The target was the FKBP-type prolyl isomerase domain of trigger factor from Pelagibacter ubique. Its binding site combined an aromatic-rich pocket, an adjoining strand and the domain's two ends.

Target: ENLVIFDYKATIDGKDFTGGEGKNTQLILGKDLFIKGFDKQLIGVKKNDEKSVDVTLPENYPQKEYANKKANFICKITEVKKSEEV

Starting antibody Fv: VH: QVHLVQSGAEVKEPGSSVTVSCKASGGTLRNDIVSWVRQAPGQGLEWMGGIIPIFGKATSAQRFQGRVTFTADESTTTVYMDLSSLRSDDTAVYYCARLGLDSSLGFFLRRPISKISWGQGTLVTVSS VL: EIVMTQSPATLSLSSGERATLSCRASRSVYSFIAWYQQKPGQAPRLLIYDASKLATGFSARFAGSGSGTEFTLTISSLQSEDSAIYYCQQHMYLLGWTFGQGTKVEIK

Co-folded model of the target and the binder:
């Protein structure tokens, strides 16, 4: 359940598209996704890593032209916070 | 921008059920997270559960499991909270609250609490 | 379930004083804390989000701070319109909120 903060640039079928970037995206690993398989590919990342993440967008994705498409995210990790009780 | 309009106040007998509706004015709730929160007289806010209609996903807080159901109509302009086996301590104002999902690729990776909006509340009174 | 504990239950202060409200989470919620102001007969109104960001329509007299498990809301110079109940809420998960029990702020 580490919190990962990252910027990303995504491509679908190898092509850039409008809206395929995000900044300061926050992800709690293991808990936080409707995009299956995204979070497990960020296990073990460290601040300043660049990580390629491959996923298939869900069938019910809001933009129908992207439903079930393969997407690649290049993620630039800006922060990793560890999950723990105090 | 999207206003939530809830159904009117209700008076119910113990052991019965109630349905509270929450309707989007001027849009749909299809791409929203809709939570339900209740507040008994003089008490704090209590999260009951919620629904994400686009994914067909509903969850209830453990203390309401088996008694509460969240659904949406076909057009996803209205969501419903159904609470069964009512008792006097279910007397409360019931609120719906929505968070719009961001429509960009990143919306599953963000928490848009800053854009939360609340319905006006529905008083449910369970007579003794 | 993540338990949110607020203290004190009631703050009774004079106009112009600094109010300090505390909120503690039973486990780390990082900075996924919101604060709400609620007046009688009204729905809660978002005041602070992401632990420290001020919501639209509120004075800079309100400030939030903290991360992990310990969070604070301060009102730097209490005004009569600030008399309300304040709730903290963790929003770490999309479907899995919990609220503190509230702190009532009163003007003497």
């Amino acid at each position: 359940e580490n919190l990962v903060i990252f910027d990303y640039k995504a491509t679908i079928d190898g092509k850039d598209f409008t809206g395929g970037e995000g900044k300061n995206t926050q992800l709690i690993l293991g808990k936080d996704l409707f995009i299956k398989g995204f979070d497990k590919q960020l296990i073990g990342v460290k601040k300043n890593d660049e990580k390629s993440v491959d996923v298939t967008l869900p069938e019910n994705y809001p933009q129908k032209e992207y439903a079930n498409k393969k997407a690649n995210f290049i993620c630039k990790i800006t922060e990793v916070k560890k999950s723990e009780e105090v | 921008q999207v206003h939530l309009v809830q159904s009117g106040a209700e008076v119910k007998e113990p052991g019965s059920s109630v349905t509270v509706s929450c309707k989007a004015s001027g849009g749909t709730l299809r791409n929203d997270i809709v939570s339900w929160v209740r507040q008994a007289p003089g008490q704090g806010l209590e999260w009951m559960g919620g629904i994400i209609p686009i994914f067909g996903k509903a969850t209830s807080a453990q203390r309401f499991q088996g008694r509460v159901t969240f659904t949406a109509d076909e057009s996803t302009t209205t969501v419903y909270m159904d609470l069964s086996s009512l008792r006097s301590d279910d007397t409360a104002v019931y609120y719906c609250a929505r968070l719009g999902l961001d429509s960009s690729l990143g919306f599953f990776l963000r928490r848009p609490i800053s854009k939360i909006s609340w319905g006006q509340g529905t008083l449910v009174t369970v007579s003794s | 379930e993540i338990v949110m504990t607020q203290s004190p239950a009631t703050l009774s202060l004079s106009s112009g004083e600094r109010a300090t409200l505390s909120c503690r989470a039973s486990r780390s919620v990082y900075s996924f804390i919101a604060w709400y102001q609620q007046k009688p007969g009204q729905a809660p109104r978002l005041l602070i989000y992401d632990a420290s960001k001020l919501a639209t329509g509120f004075s800079a007299r309100f400030a939030g701070s903290g991360s992990g498990t310990e969070f604070t809301l301060t009102i730097s110079s209490l005004q009569s319109e600030d008399s309300a109940i304040y709730y903290c809420q963790q929003h770490m998960y999309l479907l899995g909120w919990t609220f503190g029990q509230g702190t009532k702020v009163e003007i003497k």

Structures and outcomes alike were computed, with binding effects predicted from modelled interfaces rather than measured. Numbering is sequential along each chain. Antibody residues are marked heavy or light; all others belong to the target.

## Step 1

Heavy S104P, F108R and L109T came with light Y30F. Heavy Ser104 had grazed Gly19 and Tyr61, heavy Phe108 had packed against Ile35 and Tyr61, and heavy Leu109 against Phe6, Thr25 and Phe38. Light Tyr30 had hydrogen-bonded to the Glu1 and Ser83 backbones.

As a result of these replacements, predicted affinity increased, making this the current lead. The pose shifted: heavy Pro104 met Tyr61 and Pro62, heavy Arg108 and Thr109 formed backbone hydrogen bonds with Gln26, and light Phe30 lay against Leu3, Ile28 and Lys81 through Ser83. Pairing with the strand may have helped.

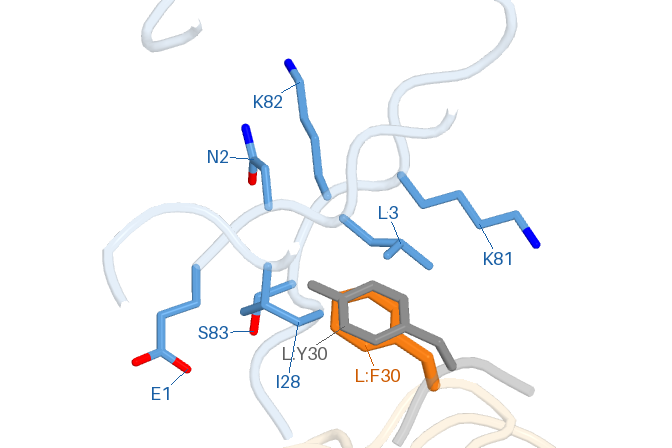
Light Y30F near Leu3, Ile28 and Lys81, with the old side chain gray, the new one orange and target residues blue. Dashes in these pictures mark polar contacts in a single prediction; the text counts only contacts that most of the models share.

## Step 2

Next came heavy I52L and R110P. Heavy Ile52 had lacked steady contact, while heavy Arg110 had touched Gln26 and formed a salt bridge with Glu79.

With both in the binder, predicted affinity rose, and they were kept. Heavy Leu52 reached Phe34, and heavy Pro110 stayed against Gln26. Added hydrophobic contact or a stiffer loop perhaps outweighed losing the salt bridge and heavy Thr109's hydrogen bond.

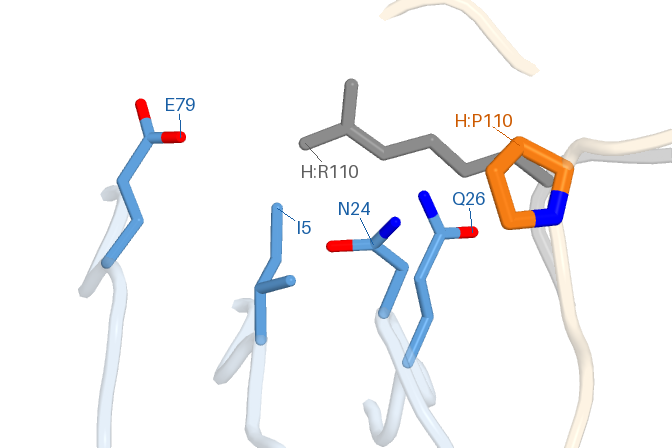
Heavy R110P near Gln26 and Glu79.

## Step 3

This step combined heavy I54H, F107W and P110L with light L94Y. Heavy Ile54 had touched Pro58 and Asn60, heavy Phe107 the pocket around Tyr8, Phe38 and Phe73, heavy Pro110 Gln26, and light Leu94 Phe34.

The modelled interaction lost strength against the current lead. In a shifted pose, heavy Leu110 gained strand contacts, but heavy His54 only brushed Pro62, and heavy Trp107 and light Tyr94 made no steady contact. Tryptophan may have been too bulky for the pocket.

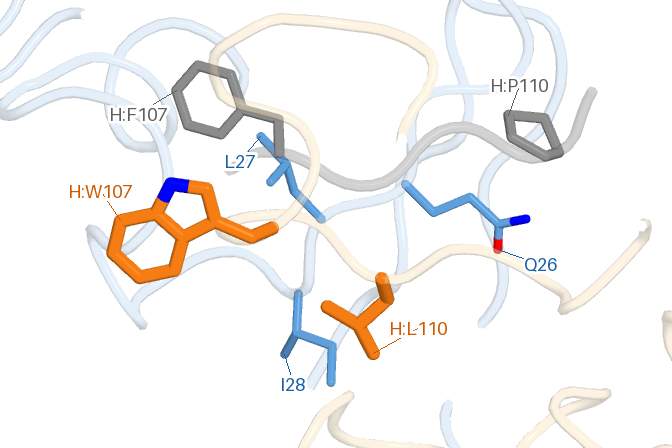
Heavy F107W and P110L with Gln26, Leu27 and Ile28, the old binder laid onto the new pose.

## Step 4

Heavy L52W and R108K were tried with light L95I. Both leucines had touched Phe34, and heavy Arg108 had paired with Gln26's backbone and formed a salt bridge with Asp32.

The combination was predicted to strongly disfavor complex formation. Heavy Trp52 still met Phe34, but light Ile95 lost it, and heavy Lys108 only skimmed Thr25 and Gln26. Positive charge alone apparently could not replace arginine's reach and hydrogen-bonding geometry.

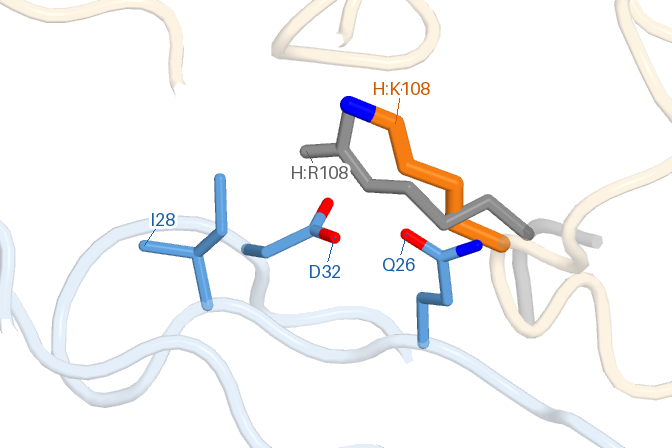
Heavy R108K near Gln26, Ile28 and Asp32.

## Step 5

Heavy L105A was paired with light F30Y. Heavy Leu105 had sat among Tyr8, Ile35, Tyr61 and Phe73, and light Phe30 against Leu3 and Lys81 through Ser83.

The pair probably impaired binding, according to the prediction. Light Tyr30 regained its hydrogen bonds, but heavy Ala105 hardly reached the pocket, likely leaving hydrophobic space unfilled.

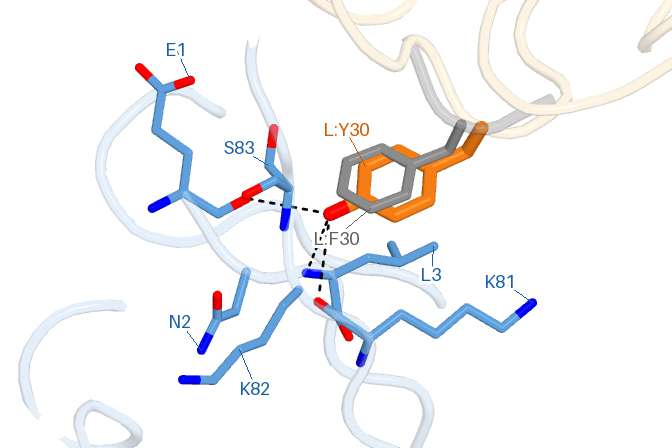
Light F30Y near Glu1, Leu3 and Ser83.

## Step 6

Heavy G106Y accompanied light F30W. Heavy Gly106 had grazed Phe34, while light Phe30 had rested on Leu3 and Lys81 through Ser83.

The predicted effect on binding was strongly negative. Light Trp30 added Ile28 and a hydrogen bond to Lys82's backbone, but heavy Tyr106 gained little and the pose moved. The loop may have needed glycine's flexibility.

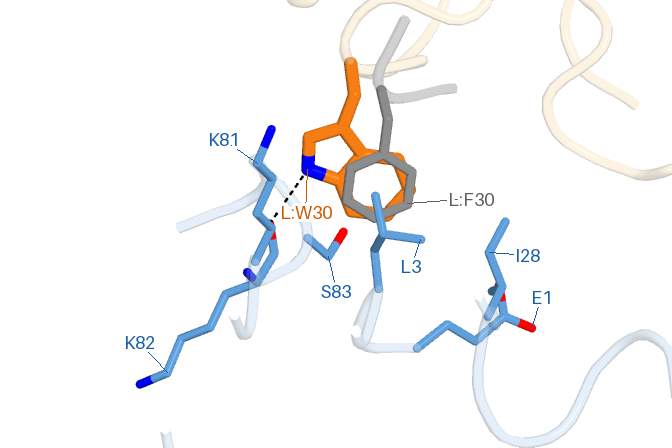
Light F30W near Leu3, Ile28 and Lys82.

## Step 7

The replacements were heavy K57L and R108Y and light F32I. Heavy Lys57 had touched Phe34, heavy Arg108 Gln26 and Asp32, and light Phe32 Leu3, Gln26 and Ile28.

As a result, predicted affinity decreased sharply. Heavy Leu57 moved to Leu33, while heavy Tyr108 and light Ile32 kept only glancing contacts. Losing the salt bridge and much of the grip on the strand was a plausible cause.

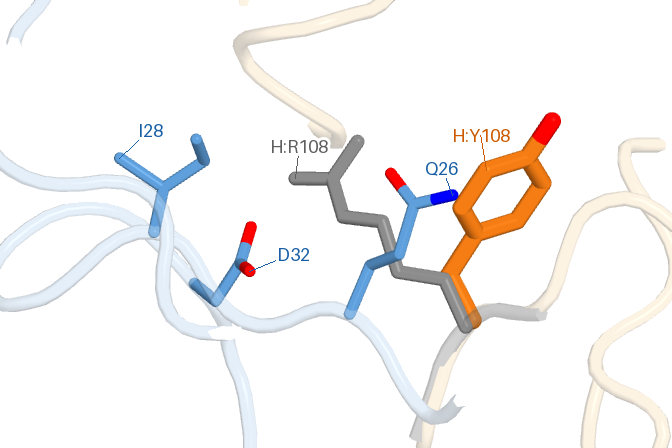
Heavy R108Y near Gln26, Ile28 and Asp32.

## Step 8

Here heavy R108Y came with heavy T109L and P110R. Heavy Arg108 had held Gln26 and Asp32, heavy Thr109 had brushed Asn24 and Gln26, and heavy Pro110 had rested on Gln26.

With these in place, predicted affinity fell. The pose shifted to resemble the start: heavy Tyr108 packed against Ile35 and Tyr61, heavy Leu109 entered the pocket, and heavy Arg110 paired with Gln26's backbone. This apparently failed to repay the contacts lost by heavy Arg108, Phe55 and Leu105.

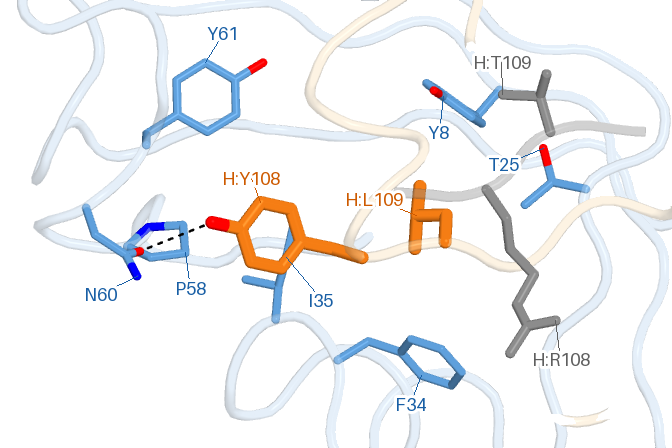
Heavy R108Y and T109L with Tyr8, Ile35 and Tyr61, the old binder laid onto the new pose.

## Step 9

Heavy L52Y joined light F30Q. Heavy Leu52 had touched Phe34, and light Phe30 Leu3 and Lys81 through Ser83.

The modelled interaction was weaker than the current lead's. Heavy Tyr52 kept Phe34, but light Gln30 retained only Leu3 and Lys81, perhaps because it lacked a ring's broad face.

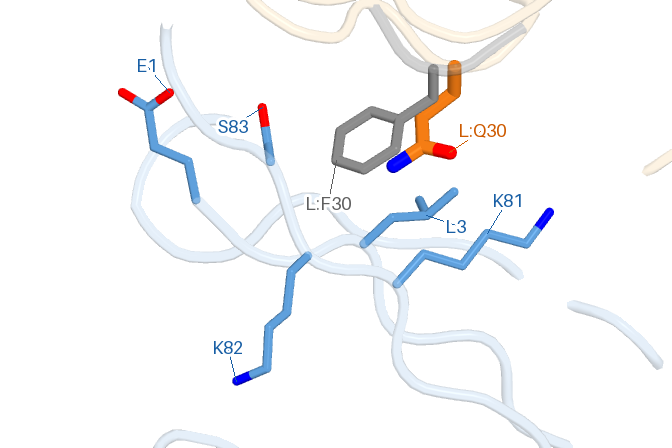
Light F30Q near Leu3 and Lys81 through Ser83.

## Step 10

Heavy I54V and L105F went in together. Heavy Ile54 had contacted Pro58 and Asn60, and heavy Leu105 Tyr8, Ile35, Tyr61 and Phe73.

They were predicted to favor complex formation and joined the current lead. Heavy Val54 met Pro62, while heavy Phe105 packed among Tyr8, Phe17, Ile35, Leu57 and Phe73. The ring likely filled this aromatic pocket more completely.

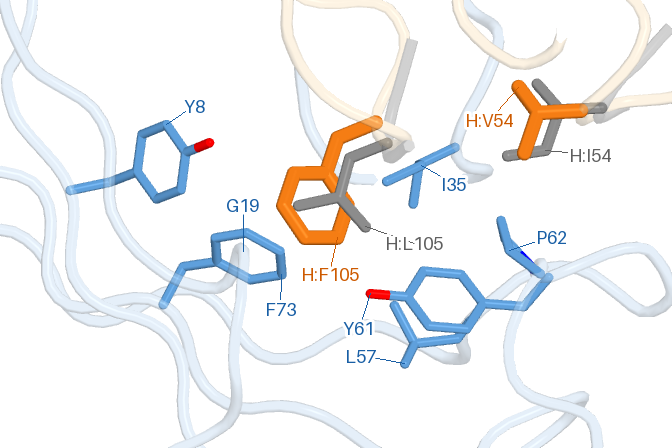
Heavy L105F and I54V with Tyr8, Leu57, Pro62 and Phe73.

## Step 11

Heavy G56D and P104S were combined with light F32A. Heavy Gly56 had lacked steady contact, heavy Pro104 had grazed Gly19 and Tyr61, and light Phe32 had covered Leu3 and Ile28.

By prediction, the set probably impaired binding severely. No reliable pose emerged, so contacts could not explain the result.

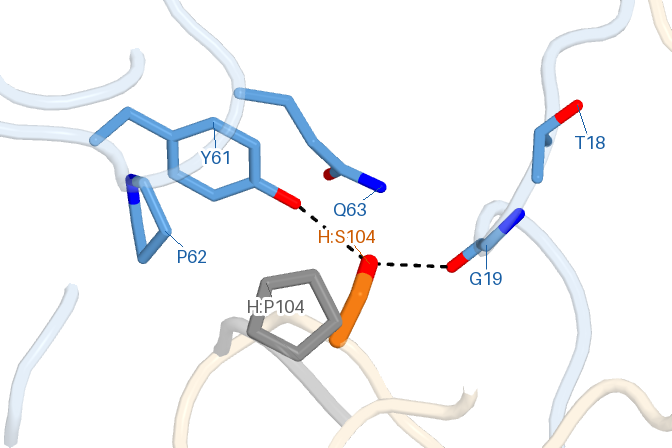
Heavy P104S near Gly19, Tyr61 and Pro62.

## Step 12

This step brought heavy F105I and R111P with light F32Y. Heavy Phe105 had occupied the pocket, heavy Arg111 had made no steady contact, and light Phe32 had covered Leu3 and Ile28.

The computed effect on binding was strongly negative. Light Tyr32 added a hydrogen bond to Gln26, but heavy Ile105 merely brushed Phe34, heavy Pro111 stayed unengaged, and heavy Arg108 lost Gln26. Branched isoleucine may have fitted the pocket worse than leucine or phenylalanine.

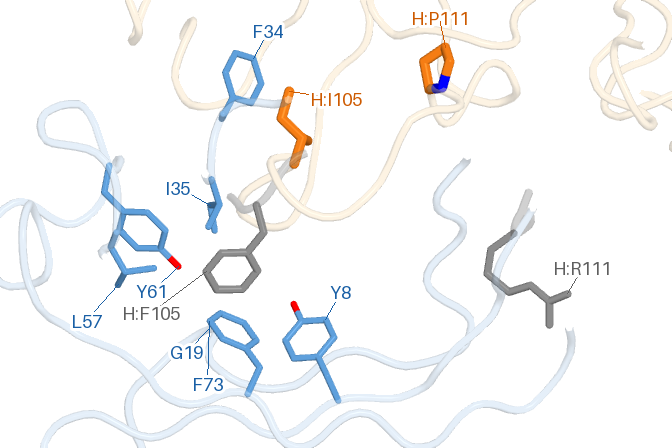
Heavy F105I and R111P with Tyr8, Phe34 and Phe73.

## Step 13

Heavy K57I, D102S and S103N followed. Heavy Lys57 had touched Phe34, heavy Asp102 nothing steadily, and heavy Ser103 Tyr8 only faintly.

As a result, predicted affinity increased, and all were carried forward. The contacts were essentially unchanged and did not explain the gain, though heavy Ile57 offered Phe34 a more hydrophobic neighbor.

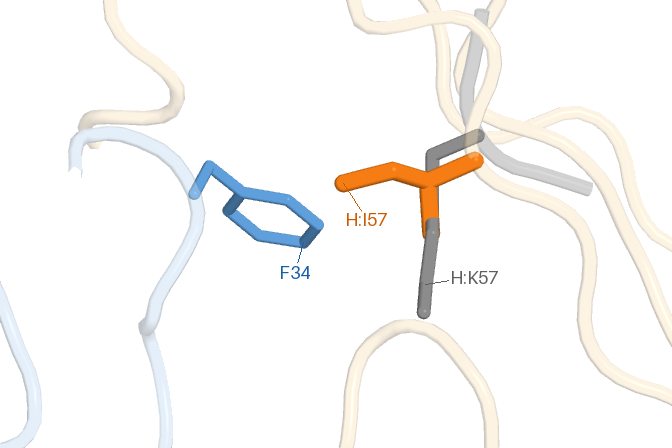
Heavy K57I beside Phe34.

## Step 14

Heavy A58T and light H91N replaced residues without steady target contact.

With them in the binder, predicted affinity fell steeply. Neither new residue engaged the target, yet heavy Arg108 lost Asp32 and Ile28, and light Phe32 lost Ile28, suggesting an indirect disturbance of the loops.

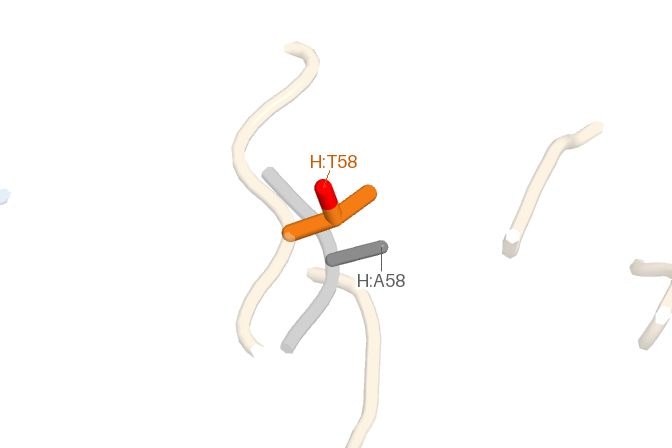
Heavy A58T, with no target residue close enough to draw.

## Step 15

Heavy F55H and F107W came with light R27Y and F32K. Heavy Phe55 had touched Phe34, Ile35 and Pro58, heavy Phe107 the pocket, and light Phe32 Leu3 and Ile28. Light Arg27 had formed salt bridges with Glu1 and Glu85.

The modelled interaction lost a great deal of strength, and no trustworthy pose remained. Altering several anchors at once may have been too much.

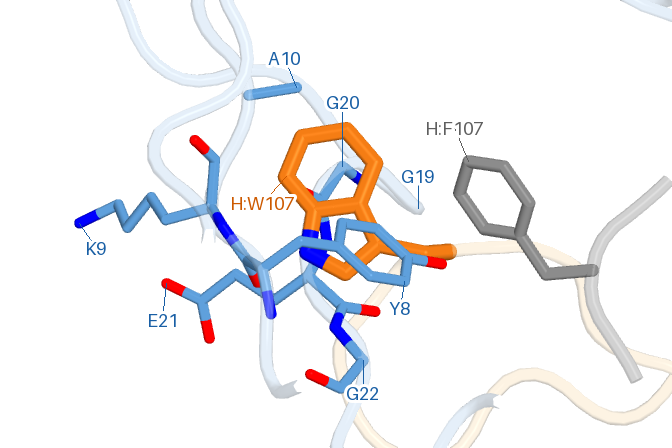
Heavy F107W near Tyr8 and Gly19, the variant laid onto the earlier design's pose.

## What the predictions favored

The best design came from step 13 and retained the replacements of steps 1, 2 and 10. It had a confidently modelled interface and was predicted to bind far better than the start.

Final design: VH: QVHLVQSGAEVKEPGSSVTVSCKASGGTLRNDIVSWVRQAPGQGLEWMGGILPVFGIATSAQRFQGRVTFTADESTTTVYMDLSSLRSDDTAVYYCARLGLSNPFGFRTPRPISKISWGQGTLVTVSS VL: EIVMTQSPATLSLSSGERATLSCRASRSVFSFIAWYQQKPGQAPRLLIYDASKLATGFSARFAGSGSGTEFTLTISSLQSEDSAIYYCQQHMYLLGWTFGQGTKVEIK

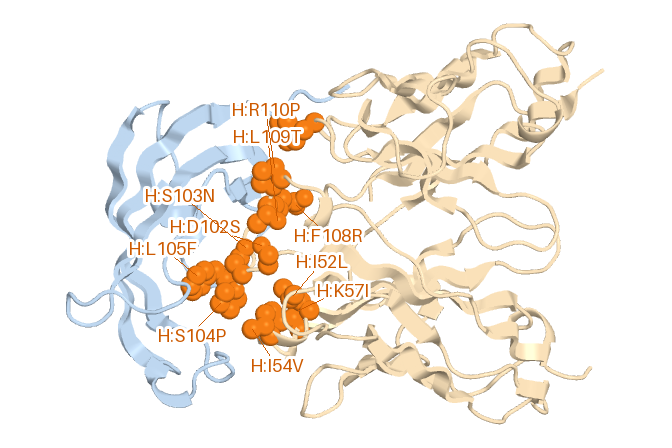
The final complex, with the target pale blue, the binder pale orange and side chains differing from the start as orange spheres.

The predictions favored phenylalanines at heavy 105 and 107 in the pocket around Tyr8 and Phe73, and arginine at heavy 108, pairing with Gln26 and Asp32. Hydrophobic side chains at heavy 52, 55 and 57 and light 94 surrounded Phe34, with prolines at heavy 104 and 110 flanking the pocket-filling segment. Phenylalanines at light 30 and 32 covered Leu3, and light Arg27 met the acidic ends.

Replacements always came in groups, so individual blame remained inferred. Still, the predictions argued against alanine or isoleucine at heavy 105, bulk at heavy 106, tryptophan at heavy 107, and giving up heavy Arg108 or light Phe32. Even noncontacting heavy Ala58 and light His91 seemed best left alone.